Engineer: The target is an antibiotic biosynthesis monooxygenase from Xanthomonadaceae, with the sequence MKLDDWFGGANIVEARAKIVAILTAKPGQARALEELLRGMVAPSRAEPGNLRWDIWQDSAEPGRFVLDELYRDQAAVAAHRGTAHFQHYLAVIDTLAQRQAHVVLPFVVADLVPAPSTREPKPGDAT

The starting minibinder is QSELEKKLEYSKRMLKFFEDKIKNTGPKASKTAAQIYEEEIADFKLLIKQLEEQIKEEKKKKKKQ

Computed backbone of the complex, before any changes:
């Protein structure tokens, strides 16, 4: 398998890595799940390789949470999964929730050209 | 010691960490834990292979320059 071709030209060694996790509380477990997830926020955000660790709640299903996690690279994801706070989560999560999660990498798309936002003209534009 | 070589050493330590975790967890333990450890092992094996290839290619470029 040619790795450059597989990931749309991204270098997987240096690519950002994201975790999207959907956690649906088992009956009677929504409060316990919420407390577990709240306890993970500060320690996860303190990890050197973490760039984002946010909790979102399903707009229609109050016992369903979505974790929006962003890491510097896949090594940082693994570091997260080796922390004491993640190991605690791992020890209890199957009793609290059904879990669906994916580690995902950037898929390269064309961006819009940013509008010029500076009001300072470049000196080289006029002789 | 380059930044790629530092990443390689870290990745080898993490591979060993998760290999030890899955031995202690076993197939009878948490399905989520076993799944996660297996995913990390596979990912680190691939990452290590790619780091080794990138280090080799960097050394070839230095030699040509």
């Amino acid at each position: 398998m040619k790795l450059d071709d597989w990931f749309g030209g991204a270098n997987i060694v240096e690519a950002r890595a994201k975790i999207v996790a959907i956690l649906t509380a088992k009956p009677g477990q929504a409060r316990a799940l919420e407390e577990l997830l709240r306890g993970m926020v500060a320690p996860s955000r303190a990890e050197p390789g973490n760039l984002r660790w946010d909790i979102w709640q399903d707009s229609a299903e109050p016992g369903r949470f979505v974790l929006d996690e962003l890491y510097r690279d896949q090594a940082a994801v693994a570091a997260h999964r080796g922390t004491a706070h993640f190991q605690h989560y791992l020890a209890v999560i199957d009793t609290l929730a059904q879990r669906q999660a994916h580690v995902v990498l950037p898929f390269v798309v064309a961006d819009l050209v940013p509008a010029p936002s500076t009001r300072e003209p470049k000196p080289g534009d006029a002789t | 010691q380059s930044e790629l070589e530092k990443k390689l050493e870290y990745s080898k330590r993490m591979l060993k960490f998760f290999e030890d975790k899955i031995k202690n967890t076993g197939p009878k333990a948490s399905k989520t834990a076993a799944q996660i450890y297996e995913e990390e092992i596979a990912d680190f094996k691939l990452l290590i292979k790619q780091l080794e290839e990138q280090i080799k290619e960097e050394k070839k470029k230095k030699k040509k320059q």

Analyst: All structures and binding effects here are computed, not measured.

Engineer: In the binder, F17 on the first helix rests against target G82, and Q50 on the second against target L3 and I12. Is F17I/Q50L a gain or a loss?

Analyst: A predicted loss. The mutant has no reliable docked position, and neither substitution can be blamed alone.

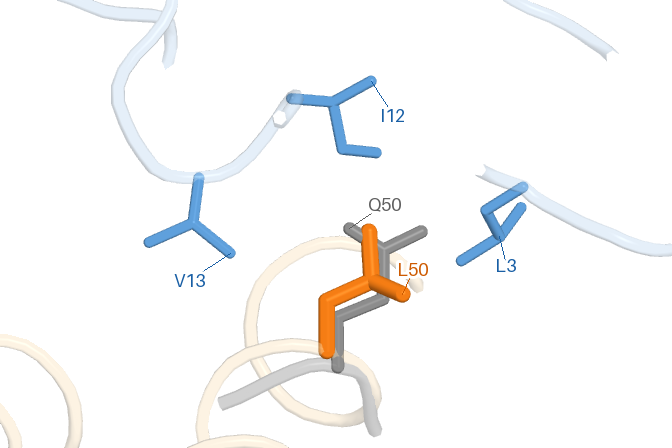
Q50L laid onto the earlier pose, with the old side chain gray, the new one orange and target L3, I12 and V13 blue. Here and below, any dashes link polar atoms that lie close in one sampled model; only those that persist from model to model count as bonds in the text.

Engineer: Binder D43, in the second helix, only grazes target Q74. Should we expect D43M to improve binding?

Analyst: Yes, improvement is expected, and this becomes the template. Methionine reaches target Q74, V103 and L105, probably because a long, nonpolar chain suits that surface better than a short acid. The binder also resettles, gaining hydrogen bonds to target D94 and R99 but losing a salt bridge to D73.

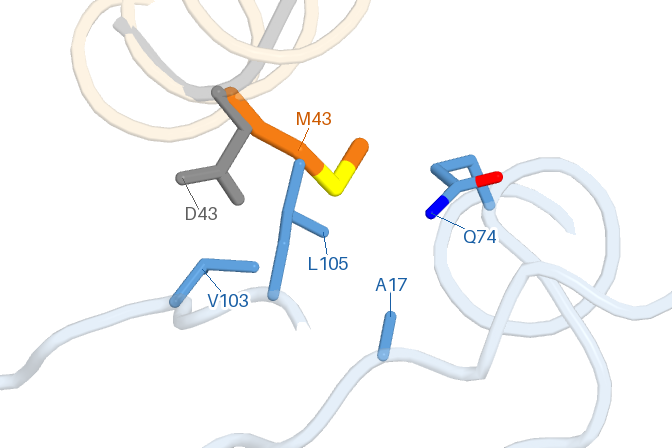
D43M near target Q74, V103 and L105, with the old binder laid onto the new pose.

Engineer: Binder K7, in the first helix, now lies against target V13 and hydrogen-bonds to its backbone. Does K7S weaken the hold?

Analyst: Yes, the predicted hold is reduced. Serine makes no lasting contact, presumably for lack of reach. The binder moves, and its M43 leaves target V103 and L105.

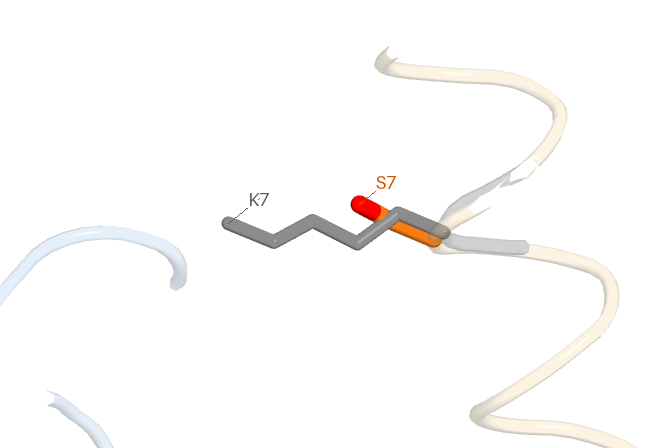
K7S, with the old binder laid onto the new pose and no target residue close enough to draw.

Engineer: Binder E58, late in the second helix, has no persistent target contact. Is E58R better, worse or equivalent?

Analyst: Equivalent in the predictions, so the template stays. Arginine finds no steady partner either. Binder K7 loses its hydrogen bond to target V13, at no evident cost.

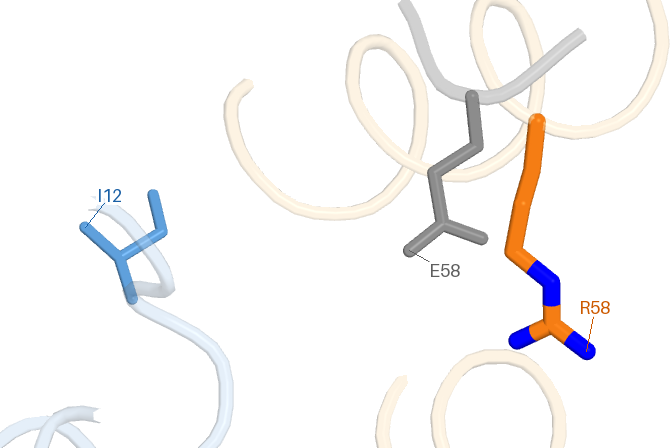
E58R with target I12.

Engineer: Binder I36, in the second helix, sits against target R81 and F86. Characterise the effect of I36A.

Analyst: Strongly unfavourable in the model, with no dependable binding arrangement. Alanine probably leaves a gap where isoleucine covers the phenyl ring and the arginine's hydrocarbon stem.

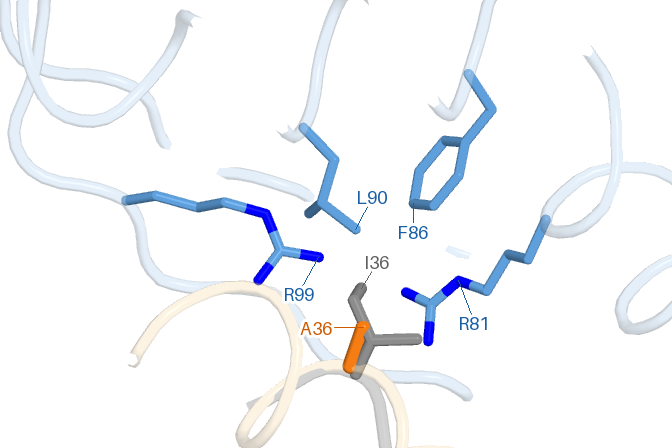
I36A with target R81, F86, L90 and R99.

Engineer: Binder T32, near the start of that helix, touches target L90, I93 and R99, and hydrogen-bonds to D94 through both backbone and side chain. Is T32E a gain or a loss?

Analyst: A large predicted loss, and the complex becomes uncertain. Glutamate likely removes a hydrogen-bond donor while putting negative charge beside the acidic D94.

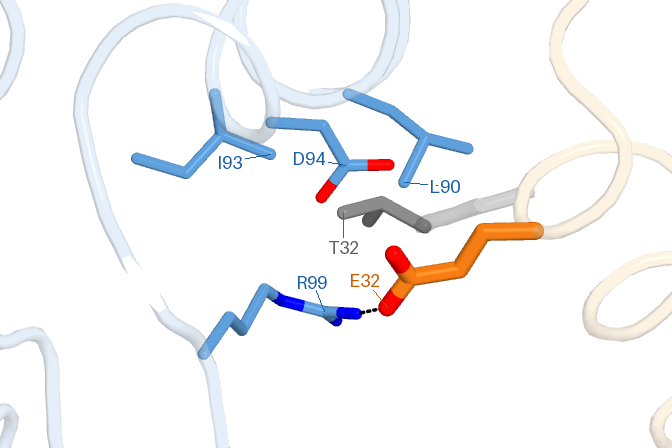
T32E with target L90, I93, D94 and R99.

Engineer: If we introduce T32Y at that same threonine, should we expect improvement?

Analyst: No, expect a decline. Tyrosine lies against target I93, D94 and R99 and bonds to the R99 backbone. But the binder is displaced, and the hydrogen bonds from its positions 31 and 32 to D94 disappear. The ring seems too bulky to preserve that close approach.

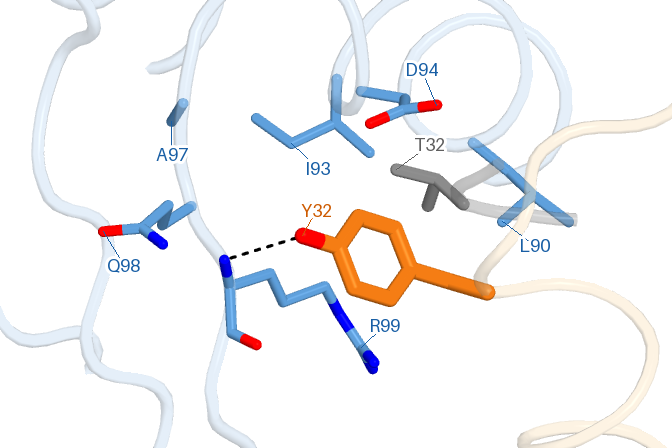
T32Y with target L90, I93, D94 and R99.

Engineer: Binder K61, near the C-terminus, has no regular partner on the target. Does K61R reduce the hold?

Analyst: No, the modelled hold is about the same, and the template is kept. Arginine retains the charge and likewise makes no sustained contact.

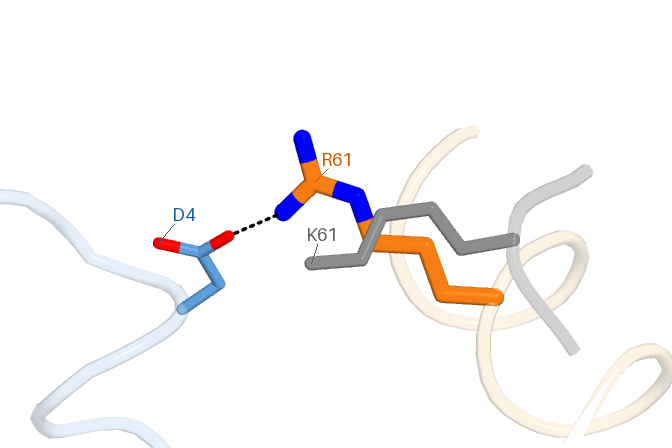
K61R with target D4.

Engineer: Binder S30, in the loop between the helices, just brushes target L90 and D94. Is S30Y better, worse or equivalent?

Analyst: Much worse by prediction, with no convincing placement on the target. Such light contacts explain little, though a large ring may crowd the neighbouring bonds to D94 or disturb the loop.

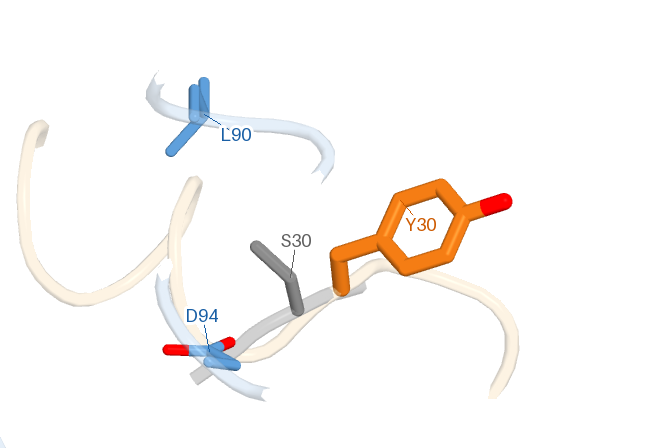
S30Y laid onto the earlier pose, with target L90 and D94.

Engineer: Return to binder I36, against target R81 and F86. Characterise I36T.

Analyst: Unfavourable: predicted binding suffers, though less than with alanine. Threonine still touches both residues, but binder Q35 and E39 lose their polar links to target R99. It keeps isoleucine's branching, yet is probably too small and polar to replace it fully.

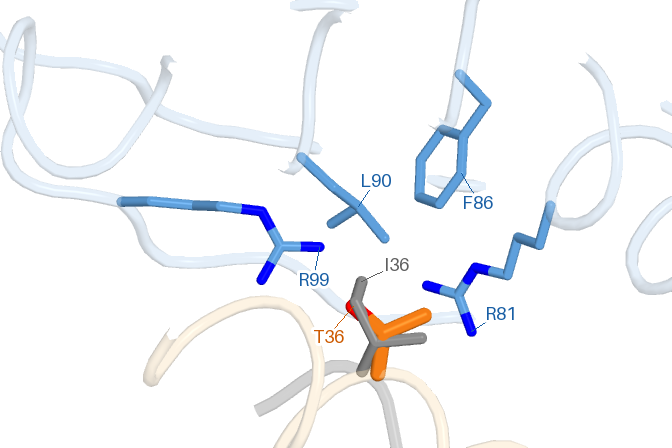
I36T with target R81, F86, L90 and R99.

Engineer: On the binder's second helix, E39 forms salt bridges with target R81 and R99, while L47 contacts target Q74 and L105. Is E39D/L47T a gain or a loss?

Analyst: A large computed loss. Aspartate only skims target R81 and A101, and threonine scarcely reaches I12, V13 and Q74. Shortening plausibly costs both charge pairing and nonpolar contact, but the two effects cannot be separated.

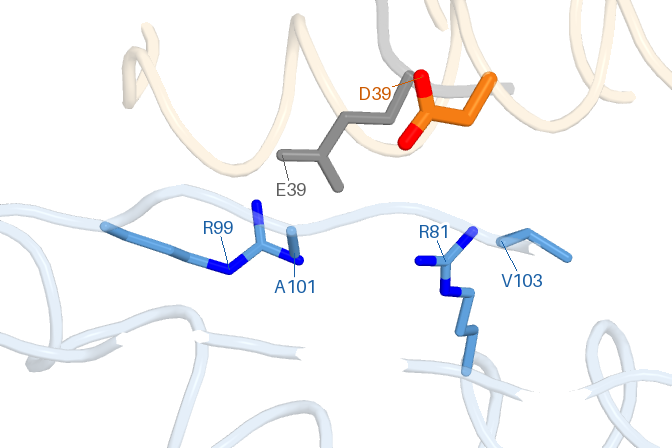
E39D with target R81, R99, A101 and V103.

Engineer: Take binder K7 again, with its contact and hydrogen bond to target V13. Should we expect K7A to help?

Analyst: No, a decline is expected. Like serine, alanine has no stable contact, and the binder repositions, this time losing polar links to target R99. Since E58R drops the V13 hydrogen bond without penalty, lysine's overall reach or charge may matter more than that bond.

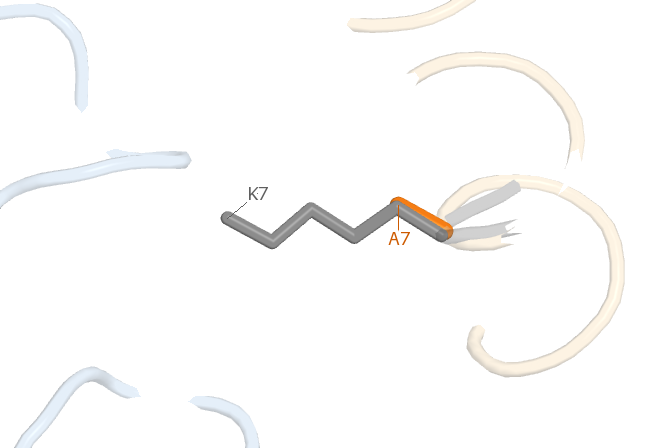
K7A, with the old binder laid onto the new pose and no target residue near enough to show.

Engineer: Does I36Y, at the binder position facing target R81 and F86, reduce the hold?

Analyst: Yes, the predicted hold falls sharply, and no trustworthy complex emerges. Tyrosine may overfill the space. Taken with alanine and threonine, this suggests a site that needs a medium-sized hydrophobic side chain.

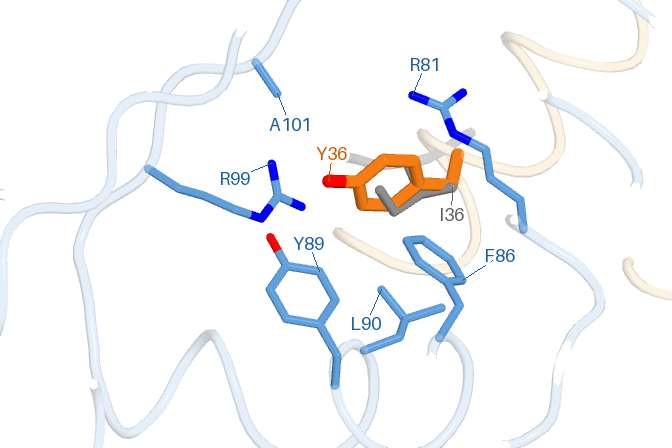
I36Y with target R81, F86, Y89 and L90.

Engineer: In the second helix, binder A33 meets target L90, and binder L46 meets target L105. Is A33I/L46N better, worse or equivalent?

Analyst: Far worse in the model, which cannot place it with confidence. Isoleucine could crowd L90, and asparagine could spoil a hydrophobic contact. Either or both may be responsible.

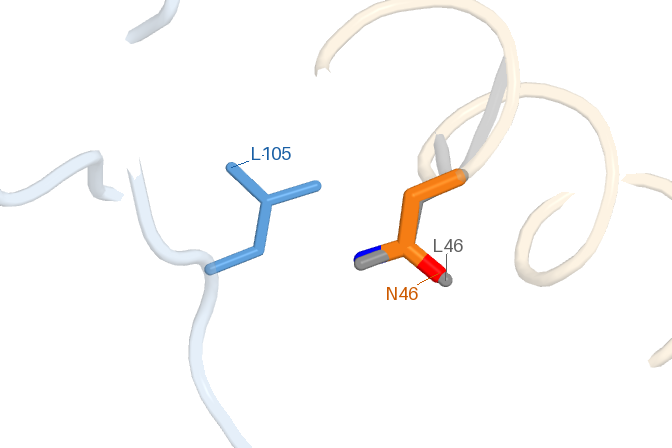
L46N laid onto the earlier pose, with target L105.

Engineer: Binder F44, midway along the second helix, leans on target Q74. Characterise F44L.

Analyst: Strongly favourable: predicted binding improves greatly, and this is the new template. Leucine contacts target A78 as the binder reseats. Binder K7 regains its salt bridge to target D73 and touches A75, while binder Y10 meets target A79. The smaller side chain may let the helices settle against this alanine-rich surface, outweighing lost contacts with target R99 and V103.

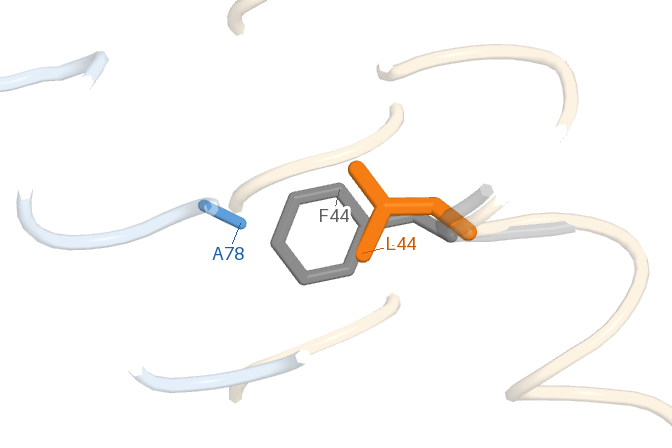
F44L beside target A78, with the old binder laid onto the new pose.

Engineer: Binder Y10, in the first helix, now touches target A79. Binder T32 contacts target L90 and R99 and hydrogen-bonds to D94. Is Y10F/T32S a gain or a loss?

Analyst: A predicted gain, and both substitutions are kept. Phenylalanine covers target A75 as well as A79. Serine preserves the D94 bonds and R99 contact, while binder S30 now rests on target D94 and binder I36 on L90. A nonpolar ring may suit the alanines, and a smaller hydroxyl residue may fit beside D94, but neither earns the credit alone.

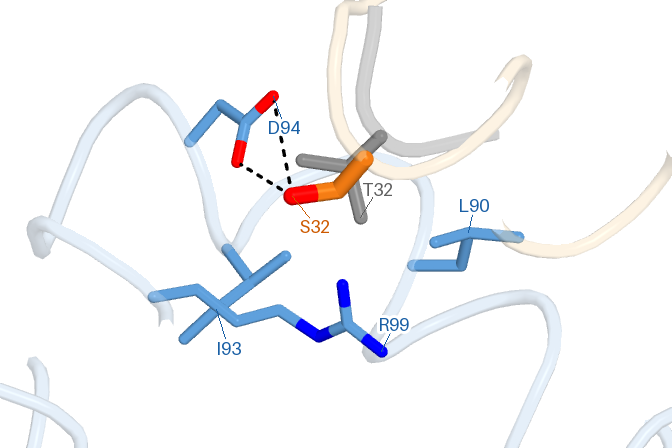
T32S with target L90, I93, D94 and R99.

Engineer: Which design is best overall?

Analyst: The one carrying Y10F/T32S/D43M/F44L, predicted to bind far better than the start, with a confidently modelled interface. Its sequence is QSELEKKLEFSKRMLKFFEDKIKNTGPKASKSAAQIYEEEIAMLKLLIKQLEEQIKEEKKKKKKQ

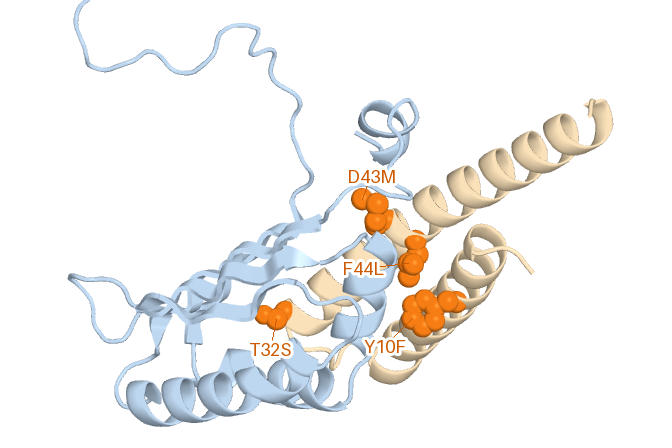
The whole final complex, with the target pale blue, the binder pale orange and side chains that differ from the start as orange spheres.

Engineer: What does this target want from a binder?

Analyst: The predictions favour a medium-sized hydrophobe at binder position 36, against target R81, F86 and L90, and a small hydroxyl residue at 32, bonding to target D94. They favour methionine over aspartate at 43, near target Q74, leucine over phenylalanine at 44, against target A78, and a long lysine at 7, reaching target D73 and V13.

Evidence is less direct for binder F10 and F17 along the target's helical surface, A33 at target L90, E39 at target R81, and L46, L47 and Q50 around target I12, because those positions change only in pairs.

On the binder, the predictions argue against tyrosine at 30, 32 or 36, glutamate at 32, and short side chains at 7 or 36. Arginine at 58 or 61 brings no expected benefit.